# A nanobody interface on a bacterial DUF861 protein

A glutamate on a loop of the target, a bacterial DUF861 domain-containing protein, met the starting nanobody's CDR2 through both backbone and side-chain hydrogen bonds. All structures and effects described here were predicted computationally, and none was confirmed by experiment.

Target sequence: MTNLLPHPAPCTATIDAFRPKATSITGNDQTEASVSLWEDADDSASTGIWECTPGRFTTFRENSTETCFILAGRVTLHSDNGEKHTFAAGDMFTLPMGWRGSWEVHETVRKVYFIAKGNSAA

Starting nanobody: EVQLVESGGRLVRTGGSLRLSCAASGSTSRLFIVGWFRQAPGKEREVVALIGLRNGRTWHADFVKGRFTISRDNAKNTVYLQMNSLKPEDTAVYYCAAAGLKGDFDYWGQGTQVTVSS

A model of the two together, with the target as the first chain:
């Protein structure tokens, strides 16, 4: 009863229904869209494709870890501790549970993401 | 499903204070982050403040820093926005919204009007 779920051609998969990025600090002309490719039955994990247009938005990983593989575009992640890192197509990174900062999107970025719910907070 | 209801918006004078409430009901265990957003007439909606529901960490936009404080009461499933030193520029409809696992703000309240008079 358990089947493989193929997700072919993520680089060119169609994404539509772009909407303003709610936490953008640069304005509503920064937009995002996503396609959920898989979600765990109990909402504990998710895989999908996401795009976001240029601008800067604030976010943090409350009780989840997110691994991102960048398919296109260019983005700088600014951590609250002052570190920053710029990523482009072919790069991969993980935002561990508890991470907080902002994403500065320079060129429309597309990523594959895997998000997993963390353990209950101690 | 998830419902968010704002309350507390009203007319106040410049320099006054106001506390907004956002009550969450339904399947609230799927919520991780709550935020306050505002939209003035003819302006774009903008993020005001965010709070993590599990660890209580907060973020405030620069234009409200030192004046507004987001907080939570987990026993009541309620998030607050304490607004002090109000200015006419703070006049807007204030919305609360919540995000789940992916960090997308998919759940929005209907909004509450705050009006700051001279």
């Amino acid at each position: 009863m358990t089947n493989l779920l193929p997700h072919p051609a993520p680089c060119t998969a169609t994404i539509d229904a772009f909407r303003p990025k709610a936490t953008s600090i640069t304005g509503n002309d920064q937009t995002e869209a996503s396609v959920s490719l898989w979600e765990d039955a109990d909402d504990s994990a998710s895989t999908g494709i996401w795009e976001c247009t240029p601008g800067r938005f604030t976010t943090f990983r409350e009780n989840s870890t997110e691994t991102c593989f960048i398919l296109a575009g260019r983005v700088t992640l600014h951590s609250d501790n002052g570190e920053k890192h710029t990523f482009a197509a072919g790069d991969m990174f993980t935002l561990p549970m508890g991470w907080r900062g902002s994403w500065e999107v320079h060129e429309t970025v597309r990523k594959v993401y895997f998000i997993a719910k963390g353990n209950s907070a101690a | 499903e998830v419902q968010l209801v704002e309350s507390g918006g009203r007319l106040v004078r410049t320099g006054g204070s106001l506390r907004l409430s956002c009550a969450a009901s339904g399947s609230t265990s799927r919520l991780f982050i709550v935020g306050w957003f505002r939209q003035a007439p003819g302006k774009e909606r903008e993020v005001v403040a965010l709070i993590g529901l599990r660890n209580g960490r907060t973020w405030h936009a620069d234009f409200v820093k030192g004046r507004f404080t987001i907080s939570r009461d987990n026993a009541k499933n309620t998030v607050y926005l304490q607004m002090n030193s109000l200015k006419p520029e703070d006049t807007a409809v204030y919305y609360c919204a919540a995000a789940g696992l992916k960090g997308d703000f998919d759940y929005w309240g209907q909004g509450t009007q705050v009006t700051v008079s001279s």

Numbering is sequential along each chain, with no antibody scheme applied. Each variant was built on and compared with the working design, the best nanobody up to that point.

## CDR1 and CDR2 around target Phe60 and Glu62

R54S in CDR2 was predicted to strengthen binding and became the working design. Serine kept arginine's backbone hydrogen bond to target Glu62 and its contacts with Glu62 and Asn63. It no longer placed a positive charge near target Lys117, so the gain probably came from relieving repulsion.

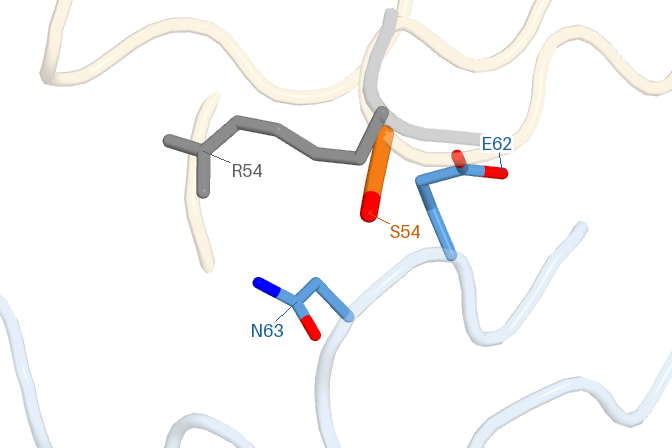
R54S is shown beside target Glu62 and Asn63, with the old side chain gray, the new one orange and target residues blue. Dashes in these pictures mark polar contacts in a single prediction; only those that persist from model to model count as bonds in the text.

F32A in CDR1 left predicted affinity about the same and was not kept. Phenylalanine had rested against target Asn63 and Lys117, whereas alanine touched Glu62. CDR3 meanwhile traded some packing for backbone hydrogen bonds to target Arg61 and Ser64, perhaps compensating for the missing ring.

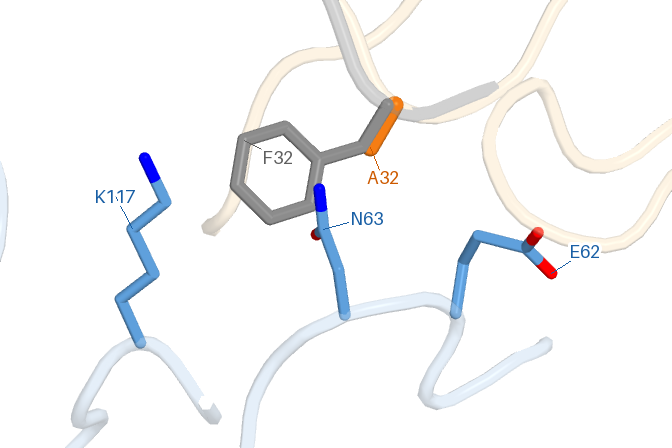
F32A is shown with target Glu62, Asn63 and Lys117.

Together, S54L and N55P were disfavored by the calculation. Binder Leu54 kept the backbone bond to target Glu62 but lost serine's packing, and Pro55 made no stable contact. Proline has no backbone NH to donate, which could explain why position 55 lost its bond to Glu62, although the pair did not isolate that effect.

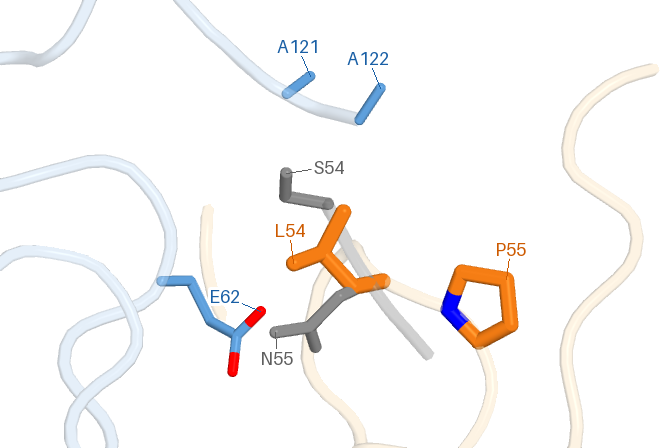
S54L and N55P are shown near target Glu62, Ala121 and Ala122, with the old binder laid onto the new pose.

G52H made the nanobody far less likely to bind, by the model. This CDR2 glycine had only grazed target Phe60 and Glu62, and histidine pressed against both. However, binder Ile33 lost Phe60, and Ser54 lost its hydrogen bond and packing with Glu62. The added bulk apparently displaced its neighbors.

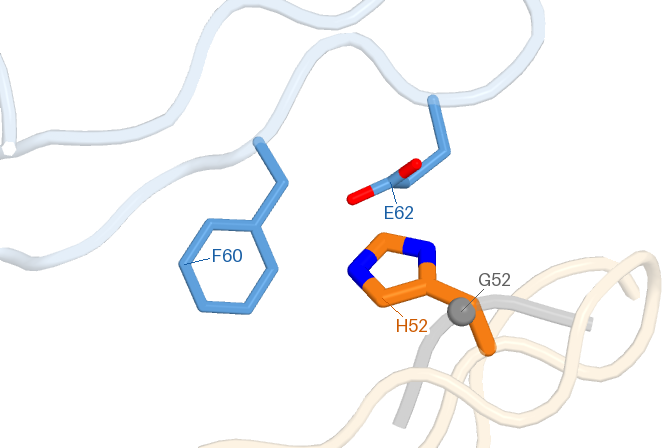
G52H is shown against target Phe60 and Glu62.

With F32L and S54Y, predicted affinity was higher, and both entered the working design. Binder Leu32 contacted target Glu62 in place of Asn63 and Lys117, and Ile33 also reached Glu62. Tyr54 retained serine's contacts. Closer packing around the glutamate may have helped, but neither mutation could be credited alone.

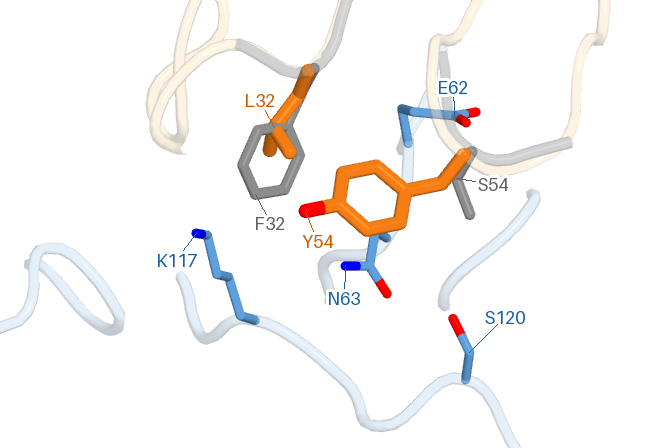
F32L and S54Y are shown with target Glu62, Asn63, Lys117 and Ser120.

L50G was predicted to weaken binding greatly. The CDR2 leucine had spanned target Thr23 and Phe60, while glycine scarcely reached Phe60. Binder Leu53 and Tyr54 also lost their backbone bonds to Glu62, suggesting that this hydrophobic support held the loop in position.

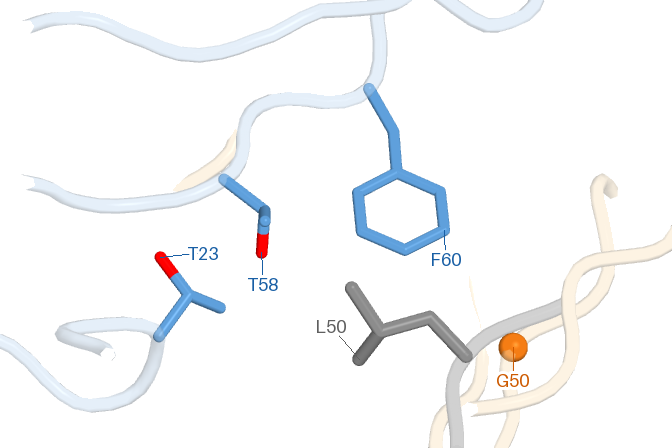
L50G is shown with target Thr23, Thr58 and Phe60.

## CDR3 and CDR2 along the target's strands

K102P in CDR3 lowered predicted affinity. Lysine had formed a salt bridge with target Glu39 and lain against Ser46 and Ile115, whereas proline touched only Tyr113. Lost charge pairing may have contributed, as may proline's restriction of the backbone.

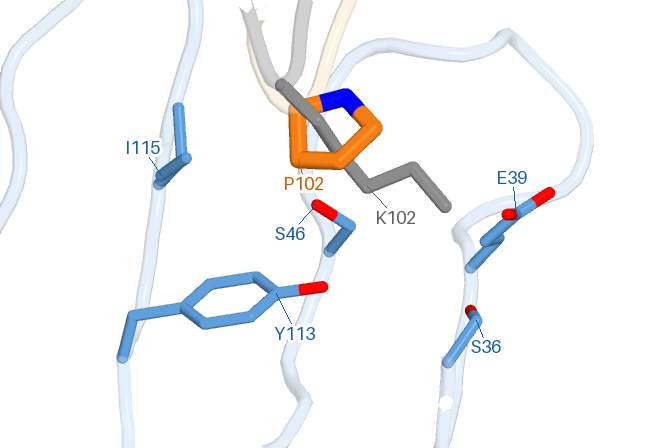
K102P is shown with target Glu39, Ser46, Tyr113 and Ile115.

The calculation strongly disfavored W59R combined with F105L. In CDR2, arginine kept a hydrogen bond to target Thr58, contacted Phe60 and Gly101, and formed a salt bridge with Asp80, but gave up tryptophan's packing against Ile25 and Thr58. In CDR3, leucine hardly reached target Ala22 and Thr23, where phenylalanine had sat. The new contacts seemingly could not replace one or both aromatic rings.

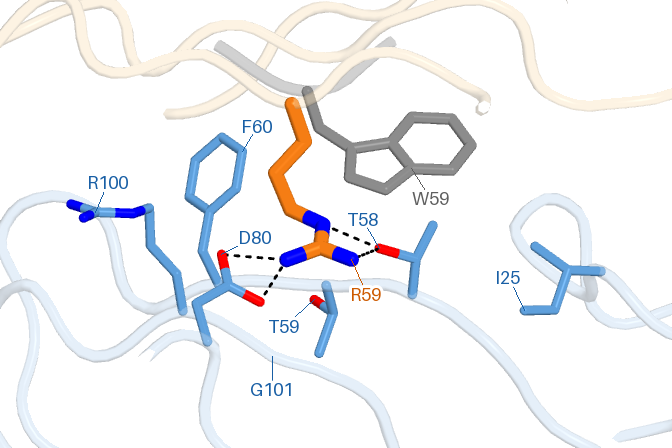
W59R is shown with target Ile25, Thr58, Phe60, Asp80 and Gly101.

Y54K with L101D was predicted to impair binding. Binder Lys54 held on to target Glu62 and added a hydrogen bond to Asn63. In CDR3, Asp101 lost leucine's packing against target Ser44, Ala45, Ile115 and Lys117. A short, charged side chain plausibly suited that partly hydrophobic patch poorly, though the positive charge at 54 could have shared the blame.

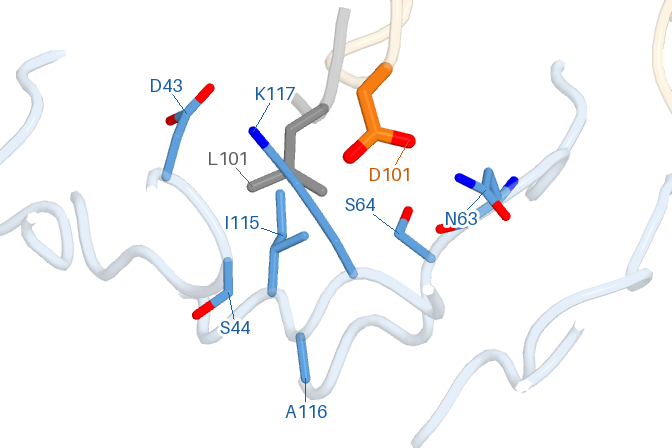
L101D is shown with target Ser44, Asn63, Ser64, Ile115 and Lys117.

R57V plus K102M made little difference to predicted binding, so the working design stayed. In CDR2, Val57 lost arginine's hydrogen bond to the backbone of target Gly98, still touched Arg100 and gained Phe60. Binder Met102 exchanged lysine's contacts, including the Glu39 salt bridge, for target Tyr113. Either that bridge was dispensable or valine offset its loss.

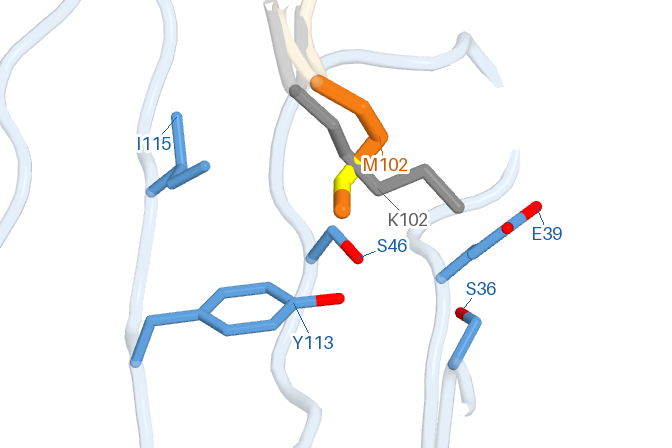
K102M is shown with target Glu39, Ser46, Tyr113 and Ile115.

Predicted affinity was much lower for L53G with K102Q. Binder Gly53 lost the backbone bond to target Glu62, and Leu32 and Ile33 also came away from it. Gln102 kept only a hydrogen bond to target Glu39, while binder Asp104 gained a salt bridge with Arg19. Since the previous variant tolerated losing Lys102, a loosened CDR2 seemed the likelier cause, though this was not tested separately.

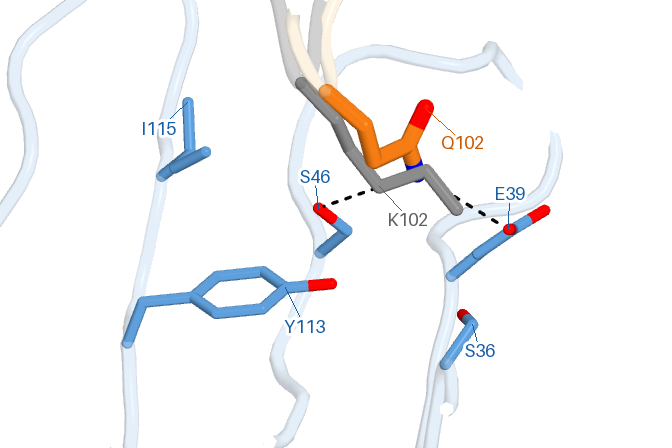
K102Q is shown with target Ser36, Glu39, Ser46 and Ile115.

## Side chains facing target Glu62 and Asn63

Y54R made binding less likely, by the model. Arginine preserved the backbone bond to target Glu62 and the contact with Asn63, but lost tyrosine's packing against Glu62. It also brought positive charge back near target Lys117, consistent with the repulsion inferred earlier.

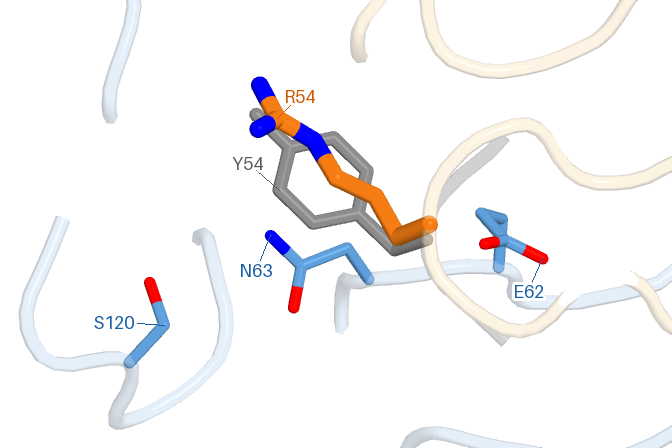
Y54R is shown with target Glu62, Asn63 and Ser120.

Y54L was predicted to weaken binding too. Leucine made the same contacts as tyrosine, so those did not explain the result. Nearby, binder Ile33 lost its packing against target Glu62 and Leu53 lost its backbone bond, hinting at a shift in how the loops sat.

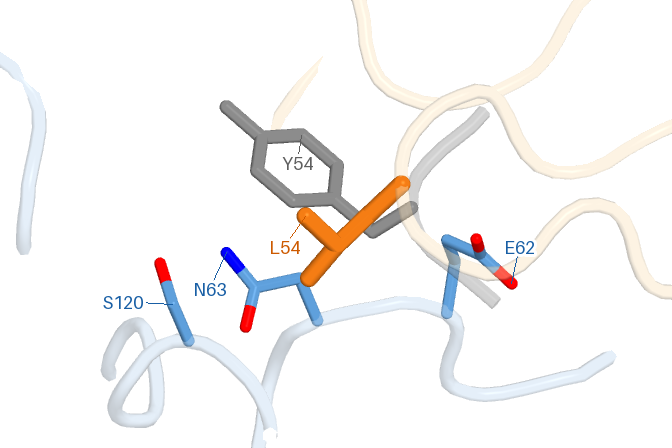
Y54L is shown with target Glu62, Asn63 and Ser120.

I33K in CDR1 was roughly neutral in the calculation and was not carried forward. Lysine lay against target Phe60 and Glu62 as isoleucine had, adding hydrogen bonds to Thr59 and the Phe60 backbone. The cost of partly burying a charge may have canceled that gain, and binder Lys102 also lost contact with target Ser46.

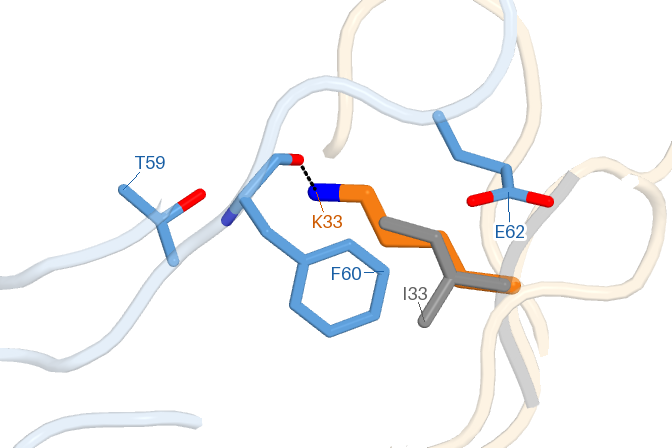
I33K is shown with target Thr59, Phe60 and Glu62.

## Around target Glu32, Glu39 and Glu62

N55S with D104L was predicted to improve binding, and this variant became the working design. Binder Ser55 added a side-chain hydrogen bond to target Glu62 alongside its backbone bond, although Tyr54 stopped packing there. In CDR3, Leu104 only brushed the target but removed a negative charge near its Glu32. The extra bond, reduced repulsion or both could account for the gain.

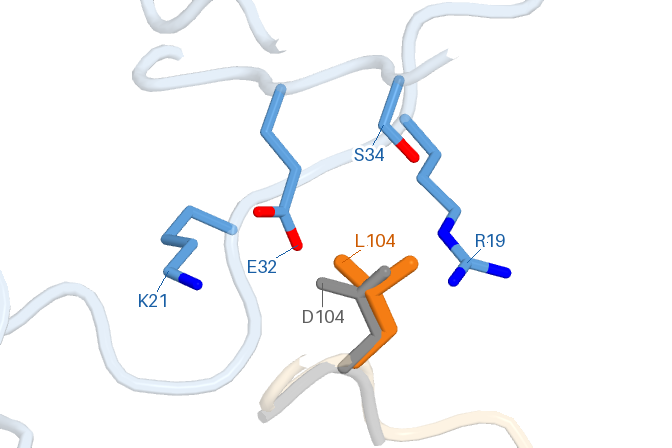
D104L is shown with target Arg19, Lys21, Glu32 and Ser34.

Y54M and L101K left the nanobody about as likely to bind, by the model, and neither was retained. Methionine matched tyrosine's contacts. Binder Lys101 kept leucine's packing against target Ala45, Ile115 and Lys117, and its new contacts included salt bridges to Glu39 and Asp43. Its long hydrocarbon stem probably stood in for leucine, while any benefit from the bridges may have been spent on shedding water or losing tyrosine.

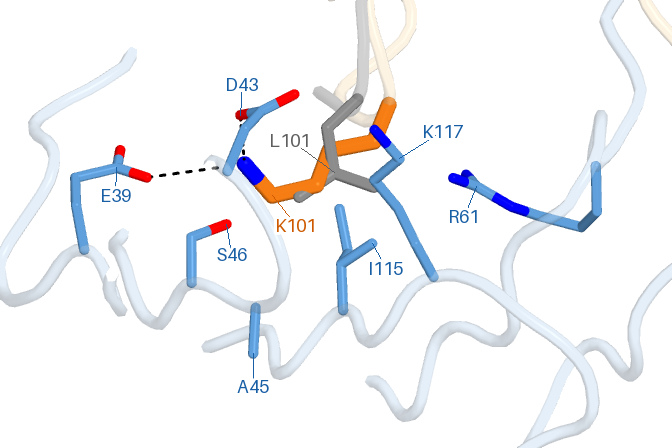
L101K is shown with target Glu39, Asp43, Ala45, Ile115 and Lys117.

After I33V, predicted affinity was essentially unchanged, and isoleucine stayed. Valine still reached target Phe60 and Glu62, so the extra carbon appeared unnecessary.

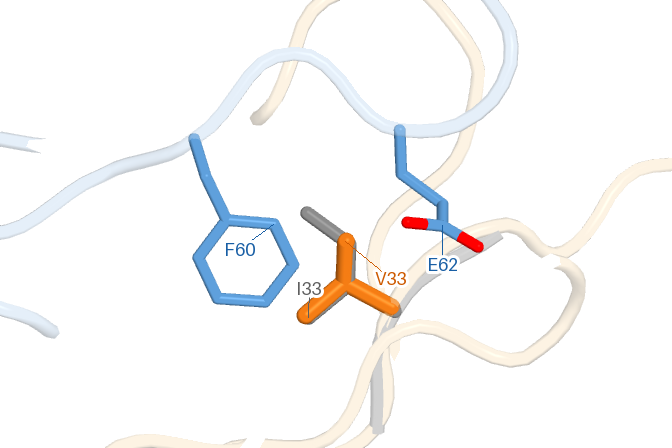
I33V is shown with target Phe60 and Glu62.

## The interface as a whole

The best design overall carried F32L, R54Y, N55S and D104L. Its predicted affinity was far higher than the starting nanobody's, and its interface was modelled with confidence.

Final nanobody: EVQLVESGGRLVRTGGSLRLSCAASGSTSRLLIVGWFRQAPGKEREVVALIGLYSGRTWHADFVKGRFTISRDNAKNTVYLQMNSLKPEDTAVYYCAAAGLKGLFDYWGQGTQVTVSS

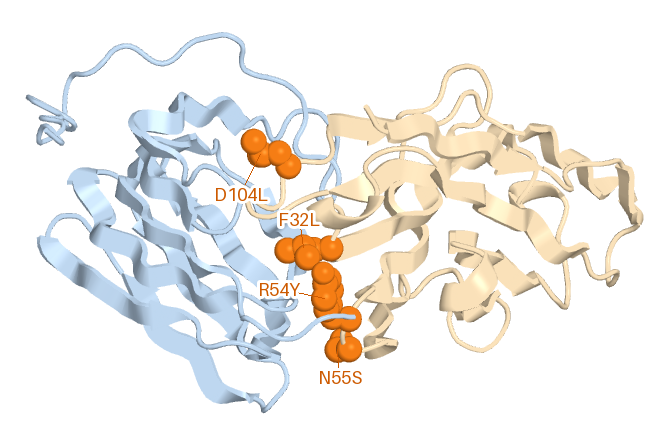
The final complex is shown with the target pale blue, the binder pale orange and side chains that differ from the start as orange spheres.

The predictions favored a binder whose backbone at 53 to 55 hydrogen-bonded to target Glu62, supported by a tiny Gly52 and a hydrophobic Leu50 across target Thr23 and Phe60. At binder position 54, tyrosine was preferred to leucine or arginine, while position 33 accepted isoleucine, valine or lysine against Phe60.

Paired mutations gave less certain support for binder Leu32, Leu53 and Ser55, aromatic rings at 59 and 105, a side chain with enough hydrocarbon at 101 to reach target Ile115, and an uncharged residue at 104. Lysine was preferred to proline at 102, though its salt bridge was not clearly required.

The calculations argued against like charges near target Lys117 and possibly Glu32, and against crowding or hollowing out CDR2. Added salt bridges did not reliably raise predicted affinity, so the priority they suggested was to preserve the hydrophobic packing and the backbone grip on Glu62.